A Minibinder on a Four Helix Bundle Protein, Edit by Edit

Let's start with an arginine. It sits on the surface of our target, a four helix bundle protein from Bacteroidota, and in the starting model two acidic residues of the binder reach it at once. Around it lies a mixed surface: greasy patches, glutamines and more positive charge. The binder is a 67-residue minibinder that meets this surface with two helices. Structures and binding outcomes alike are computed from models of the two proteins together; nothing here is measured.

Target sequence: MTDKKAPNTIVQLTFQFALQMIDFAVQLKESHHFIIANQLVRSGTAIGASVREAQHSESRKDFIHKMKIAAKEADETCYWLELCNTSSFYPNCDLLIQRCQQICRILSKIIFTSRQRLSR

Starting design: MEELKRELERYKEQLRRLANQPIAAWDRGASQEEIDRIIEQIIEVNAKALEVQMRIWDAKEAERAAQ

This is the structural model for those sequences.
């Protein structure tokens, strides 16, 4: 068990974030906020799904494409969380927003680095 | 090619040792500043791994184009 190589850090981080999104959606549904809860689950779990797909890429172009999809889903998730955070009507999500922004920053750097060509 | 693969594995080992640090920081409610420092370290090492991975893919593409 311990001899297997650990997943990439971004893979682990986005998986844990997806679990946090599911937990938050349960809180939202308990308060009858079904529409925004469904949006958060979809976009919040799609981040890690796209990152995991990218781990099977065999080309620079395919890897960048899949990571850009993950970044789009992360940005959308940040948007939904920010909507929740504009009102005390919804549960507090300051920590989730911070974590989503941290994921966005990592994905942006991955994409930026992957687009750069090595000099001669 | 084998030199690039060894270099990539070296960076992957560094990443494995860092892998749980951001998750642990999330769990203990660490400050945003502390989490940002951890993330920057991971970004730096991951960027080096990606550069090596890209060189591997570029070498494969060059070999196919030479047929």
């Amino acid at each position: 068990m311990t001899d297997k190589k650990a997943p990439n850090t971004i893979v682990q981080l986005t998986f844990q974030f997806a679990l946090q999104m599911i937990d938050f959606a349960v809180q939202l549904k308990e308060s009858h906020h079904f529409i925004i809860a469904n949006q958060l689950v979809r976009s919040g779990t799609a981040i890690g799904a796209s990152v995991r797909e990218a781990q099977h890429s065999e080309s620079r172009k395919d890897f960048i494409h899949k990571m850009k999809i993950a970044a789009k889903e992360a940005d959308e998730t940040c948007y939904w969380l920010e909507l929740c955070n504009t009102s005390s009507f919804y549960p507090n999500c300051d920590l989730l927003i911070q974590r989503c922004q941290q994921i966005c920053r990592i994905l942006s750097k991955i994409i930026f680095t992957s687009r750069q060509r090595l000099s001669r | 090619m084998e030199e690039l693969k060894r270099e990539l594995e070296r960076y992957k080992e560094q990443l494995r040792r860092l892998a749980n640090q951001p998750i642990a920081a999330w769990d203990r409610g660490a400050s945003q500043e502390e989490i940002d420092r951890i993330i920057e370290q991971i970004i730096e090492v991951n960027a080096k791994a990606l550069e090596v991975q890209m060189r591997i893919w570029d070498a494969k593409e060059a070999e196919r184009a030479a047929q």

That arginine is the target's Arg105, and the binder's Asp36 and Glu40 both form salt bridges with it. Nearby, on the binder's helix 2, Ile39 and Ile43 lie against the target's Ile106. Further along, Leu50, Met54 and Trp57 gather around the target's Phe63. On helix 1, Pro22, Ile23 and Trp26 cover a stretch from the target's Thr9 to Gln20. We change the binder only, and each round edits the running best.

Round one's edit is Ile23Leu, on helix 1. It is predicted to destabilize the complex, by a plain margin, so the starting design remains the running best. Ile23 rests against the target's Gln12 and Gln16. The model gives no trustworthy placement for the leucine. The two side chains are equally greasy and differ only in branching, so shape may be what matters.

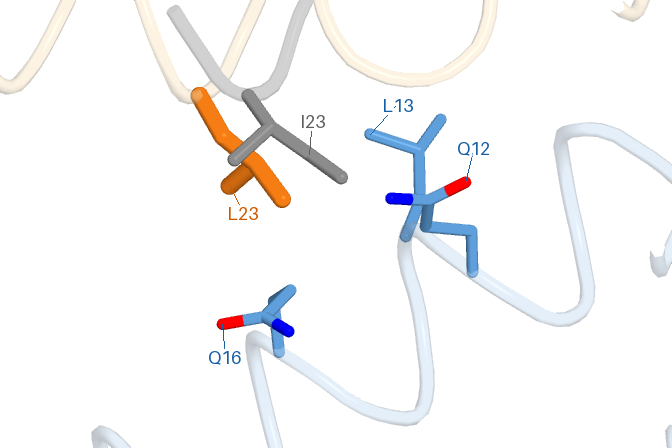
Close-up of Ile23Leu, with the old side chain in gray, the new one in orange and the target's Gln12, Leu13 and Gln16 in blue. Only one of the repeated predictions is pictured each time, with dashes for its possible hydrogen bonds; some don't hold up in repeat predictions, and the text doesn't count them.

Round two makes the same kind of swap on helix 2: Ile39Leu. This is a poorer predicted binder, again plainly, and the edit is dropped. Ile39 sits against the target's Gln102 and Ile106, next door to Arg105. Leucine's pose can't be relied on here, but the different branching may fit this spot less well.

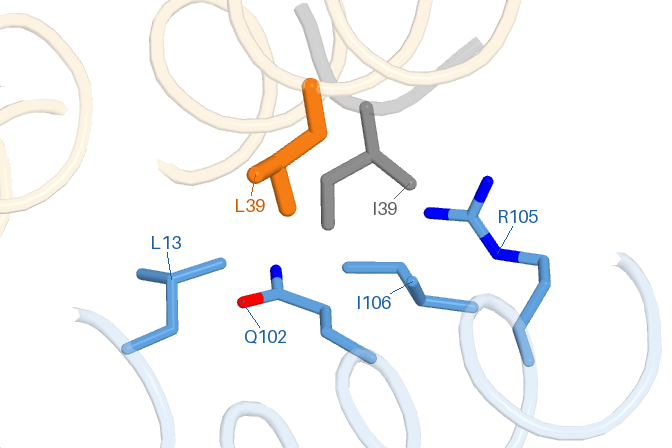
Close-up of Ile39Leu, with the target's Leu13, Gln102, Arg105 and Ile106.

Round three turns to the start of the contact surface on helix 1, with Arg16Asp. The edit is predicted to be deleterious, and the running best stands. Arg16 touches only the target's Ala6, and the aspartate has no dependable pose. A reversal of charge beside one small residue doesn't tell us why the prediction falls, and the contacts leave it unexplained.

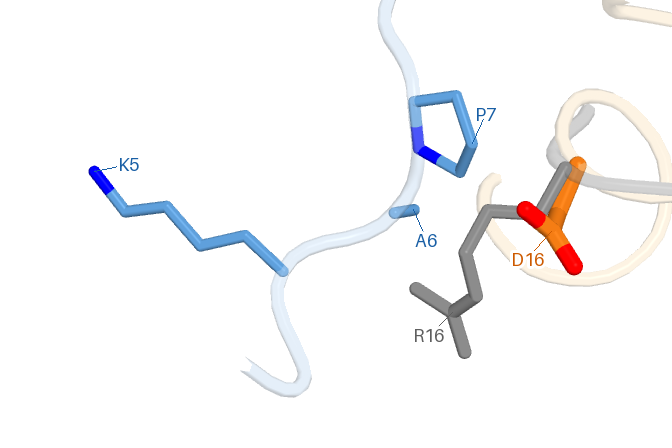
Close-up of Arg16Asp, with the target's Lys5, Ala6 and Pro7.

Round four pairs two edits, Leu15Phe/Asp36Ser. Together they are predicted to bind more weakly, a plain loss, and neither is kept. Leu15 has only a glancing contact with the target's Thr9, while Asp36 holds a salt bridge to Arg105. Serine carries no charge, so it can't replace that bridge, which may be part of the loss. The pair can't be separated, though, and neither new residue is placed reliably.

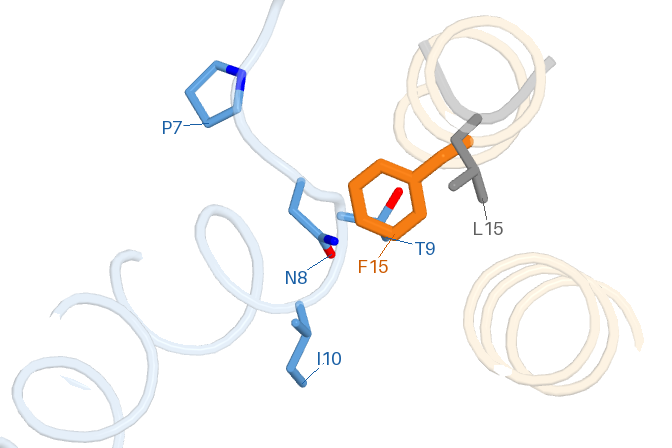
Close-up of Leu15Phe, laid onto the earlier design's pose, with the target's Pro7, Asn8, Thr9 and Ile10.

Round five goes to the far end of helix 2, with Met54Leu/Asp58Glu. The pair is computed to be strongly unfavorable, and the running best is unchanged. Met54 lies across the target's Arg60, Phe63 and Ser114; Asp58 makes a salt bridge with Arg60. Glutamate keeps the charge, so the shorter reach of leucine may be the costlier change, but this round can't assign blame, and the new poses are uncertain.

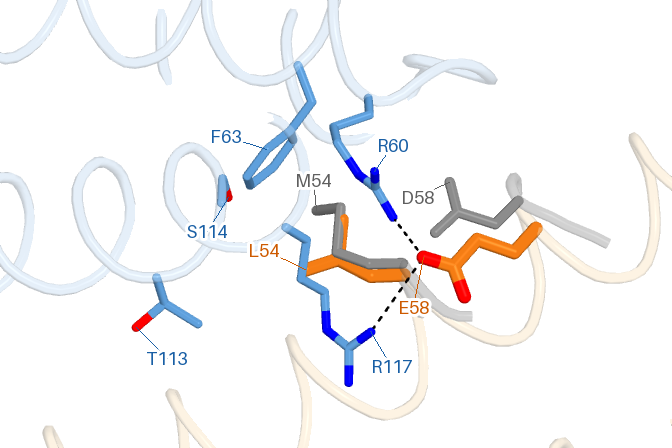
Close-up of Met54Leu/Asp58Glu, with the target's Arg60, Phe63, Thr113, Ser114 and Arg117.

Round six is a single edit, Leu50Arg. It is predicted to destabilize the complex by a large margin, and it is not carried forward. Leu50 sits among the target's Phe63, Ile110 and Thr113, a mostly greasy setting. The arginine has no settled pose in the model, but a positive charge is likely a poor match for those neighbors.

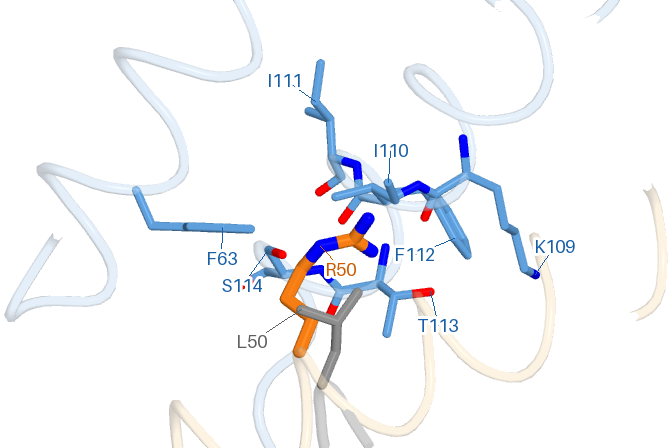
Close-up of Leu50Arg, laid onto the earlier design's pose, with the target's Phe63 and the stretch from Lys109 to Ser114.

Round seven returns to that position with an aromatic ring, alongside a second change: Leu50Tyr/Arg55Glu. The pair is a plainly poorer predicted binder, so leucine and arginine stay. Arg55 lies against the target's Leu118, and Leu50 keeps the greasy contacts we just met. Tyrosine is bulkier and more polar than leucine, which may not suit the site. Still, the glutamate could share the cost, and neither pose is firm.

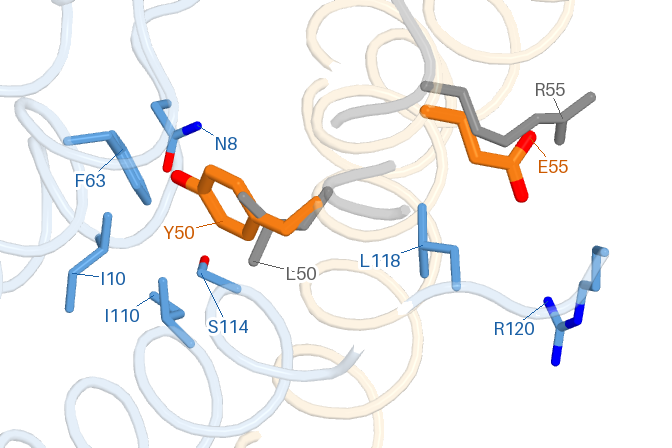
Close-up of Leu50Tyr/Arg55Glu, with the target's Asn8, Ile10, Phe63, Ile110, Ser114, Leu118 and Arg120.

Round eight asks how a large ring does at the methionine: Met54Trp, on its own. It is predicted to be deleterious, plainly so, and methionine is retained. Met54 already touches the target's Arg60, Phe63 and Ser114. Tryptophan's bulk may be hard to fit among them, though the model doesn't place it well enough to show how.

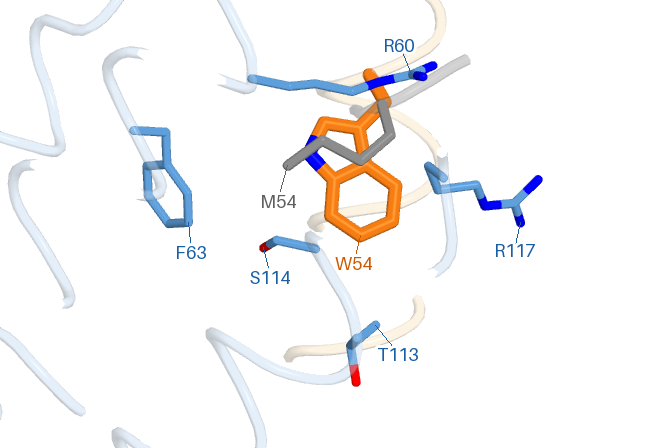
Close-up of Met54Trp, with the target's Arg60, Phe63, Thr113, Ser114 and Arg117.

Round nine's edit is Glu51Phe, one residue along from Leu50. It is predicted to bind far more tightly, and it becomes the running best. Glu51 makes only marginal contact with the target's Thr113 and Leu118; Phe51 settles against both and adds Gln116. A greasy ring probably uses Leu118 better than a charged side chain does. Elsewhere, the backbone of Leu15 now hydrogen-bonds to Thr9, Asn46 reaches Ile110, and Leu50 gains Ser114, while Met54 lets go of Phe63.

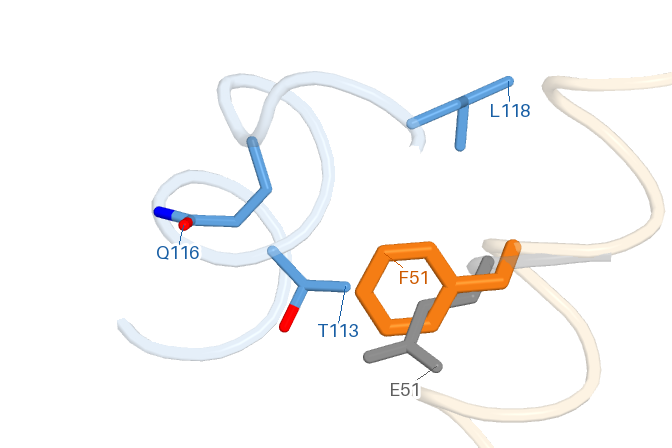
Close-up of Glu51Phe, with the target's Thr113, Gln116 and Leu118.

From here on, Phe51 is in place. Round ten edits helix 1 twice, Leu15Lys/Pro22Ala. The pair is predicted to destabilize the complex severely, and both edits are set aside. Pro22 rests against the target's Leu13, and alanine offers less greasy surface there, a possible cost. Leu15's hydrogen bond to Thr9 comes from its backbone, so losing the side chain needn't remove it. With both poses unreliable, the shares stay unknown.

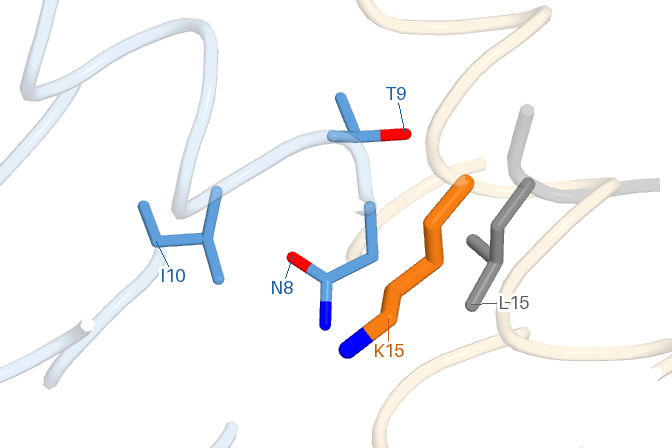
Close-up of Leu15Lys, laid onto the earlier design's pose, with the target's Asn8, Thr9 and Ile10.

Round eleven goes back to the isoleucine near our opening arginine, with Ile39Arg. It is computed to be highly unfavorable, and isoleucine remains. Ile39 lies against the target's Gln102 and Ile106. The new side chain has no reliable position, but it brings a positive charge close to Arg105, and like charges repel.

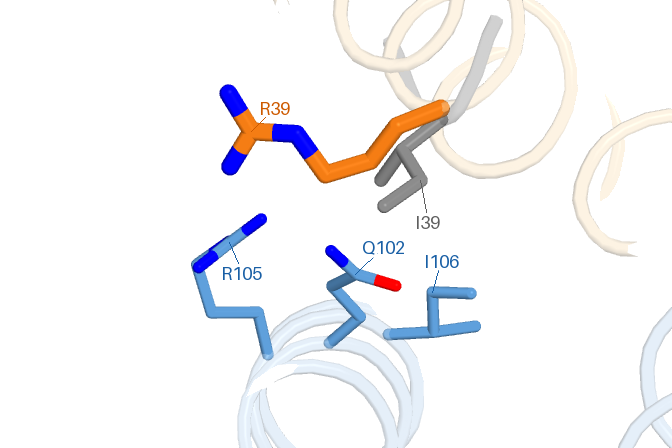
Close-up of Ile39Arg, laid onto the earlier design's pose, with the target's Gln102, Arg105 and Ile106.

Round twelve changes two acids for each other's kind, Glu40Asp/Asp58Glu. The pair is a better predicted binder, by a plain margin, and both edits join Phe51 in the new running best. In the previous one, Glu40 has no steady partner; Asp40 forms a salt bridge with Arg105. At the other site, Asp58's salt bridge to Arg60 gives way to Glu58 lying against Leu118. Asn46 loses Ile110 and Arg55 loses Leu118. The regained charge pairing at Arg105 may help, but the edits came together.

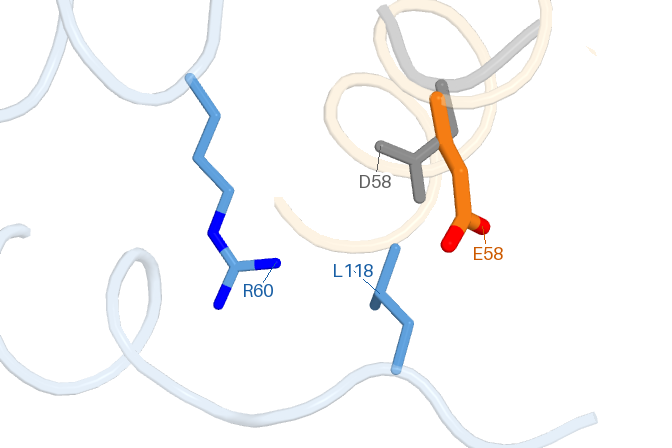
Close-up of Asp58Glu, with the target's Arg60 and Leu118.

Round thirteen tries Ile23Leu again, now with a partner: Ile23Leu/Ile35Lys. The pair is predicted to bind much more weakly, and neither edit is kept. Ile23 touches the target's Gln12, Leu13 and Gln16; Leu23 keeps only Gln16. Ile35 gives up Gln102, and Lys35 hydrogen-bonds to Gln98 instead. Trp26 also shifts, gaining Gln102 but losing Phe17, Gln20 and its backbone hydrogen bond to Arg99. One new polar contact probably doesn't repay those losses.

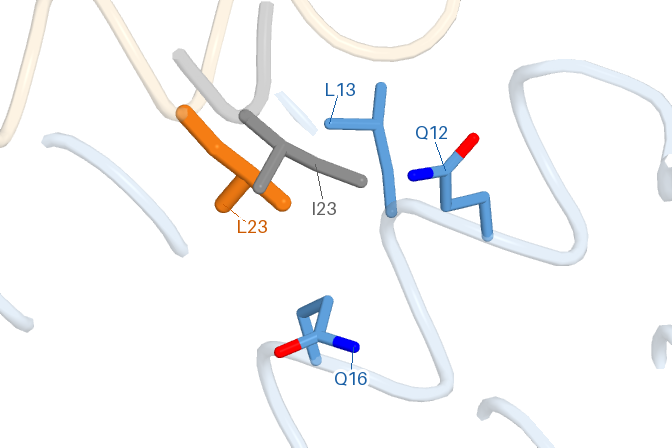
Close-up of Ile23Leu, with the target's Gln12, Leu13 and Gln16.

Round fourteen trims a side chain: Ile39Val. It is a plainly poorer predicted binder, and the running best holds. Ile39 now contacts the target's Gln102, Arg105 and Ile106. Val39 keeps the last two and loses Gln102, while Ile43 picks up Arg105. Valine is one carbon smaller, and that lost reach may be the reason.

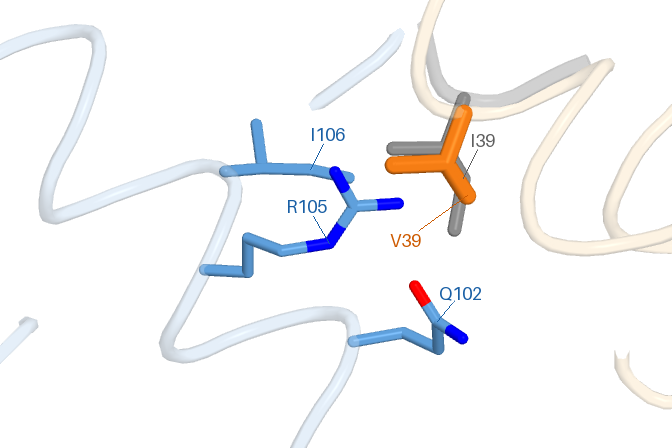
Close-up of Ile39Val, with the target's Gln102, Arg105 and Ile106.

Round fifteen brings Leu15Tyr/Trp57His, one edit on each helix. Together they are predicted to be strongly deleterious, and both are left out. Trp57 spreads over the target's Ser57, Glu58, Ser59, Arg60 and Phe63, and its side chain hydrogen-bonds to the backbone of Ser57. Histidine is smaller and more polar, so it probably covers less of that surface. Leu15Tyr may contribute too, and neither pose is dependable.

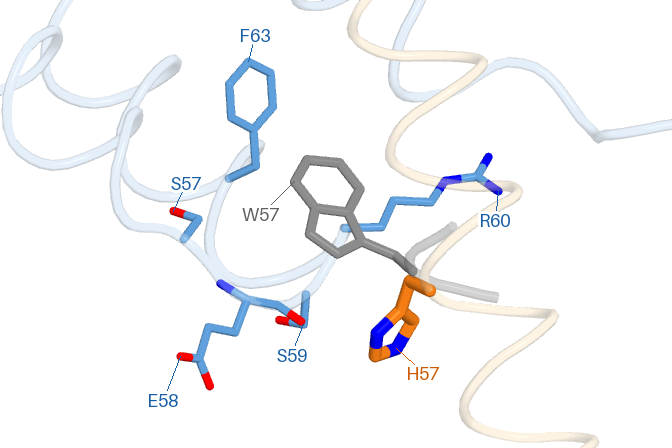
Close-up of Trp57His, laid onto the earlier design's pose, with the target's Ser57, Glu58, Ser59, Arg60 and Phe63.

Round sixteen is Ile23Leu by itself, on the same running best. It is predicted to destabilize the complex, plainly, and isoleucine stays. This time the leucine is well placed and keeps all three of the target's residues: Gln12, Leu13 and Gln16. The contacts therefore don't explain the drop. The loss is smaller than for the pair with Ile35Lys, which suggests that the lysine adds a cost of its own.

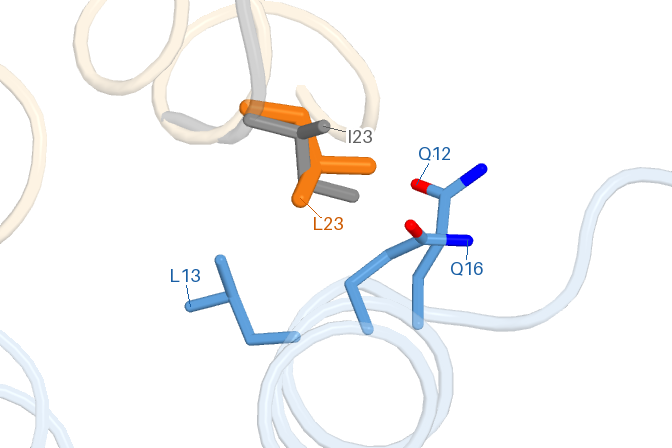
Close-up of Ile23Leu, with the target's Gln12, Leu13 and Gln16.

So the best design overall is the one from round twelve, carrying Glu51Phe, Glu40Asp and Asp58Glu. It is a far better predicted binder than the starting design.

Best design: MEELKRELERYKEQLRRLANQPIAAWDRGASQEEIDRIIDQIIEVNAKALFVQMRIWEAKEAERAAQ

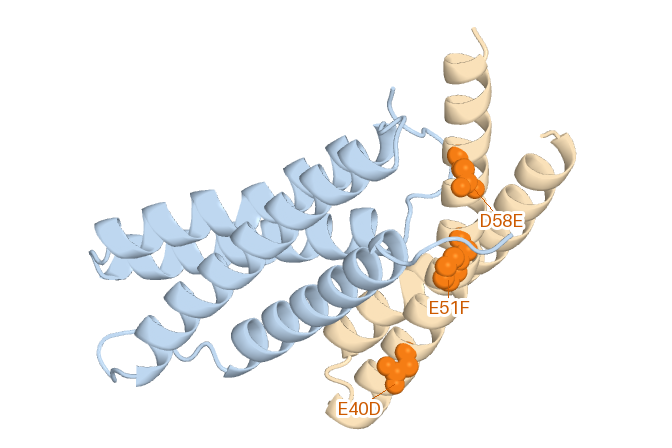
The whole final complex, with the target in pale blue, the binder in pale orange and the side chains that differ from the start as orange spheres.

What does this target want from a binder? Near Arg105, the predictions favor acids at positions 36 and 40, though both were edited only in pairs. Between them, position 39 wants isoleucine: leucine, valine and arginine all fare worse there, arginine worst. Position 23 also favors isoleucine, since leucine loses every time, once with its contacts intact. Position 35 seems to prefer a greasy residue to lysine.

Around the target's Phe63 and Ile110, the predictions favor leucine at 50 and advise against arginine; tyrosine is doubtful, having been tried only with a partner. Methionine at 54 does better than tryptophan, and probably better than leucine. The clearest gain is at 51, where a phenylalanine covers Thr113, Gln116 and Leu118. Bulk pays there, on a surface the starting design hardly used, but not at 54, where the side chain is already well engaged.

Large aromatic side chains also anchor both ends of the modeled interface: Trp26 against Leu13, Phe17 and Ile103, and Trp57 around Phe63. Trp26 was never edited, and Trp57 only alongside Leu15, so keeping them is a sensible reading rather than a tested rule. The same caution covers Pro22 and Leu15. Overall, the predictions favor well-shaped greasy residues in the greasy patches and negative charge facing Arg105, and they warn against placing positive charge at 39 or 50.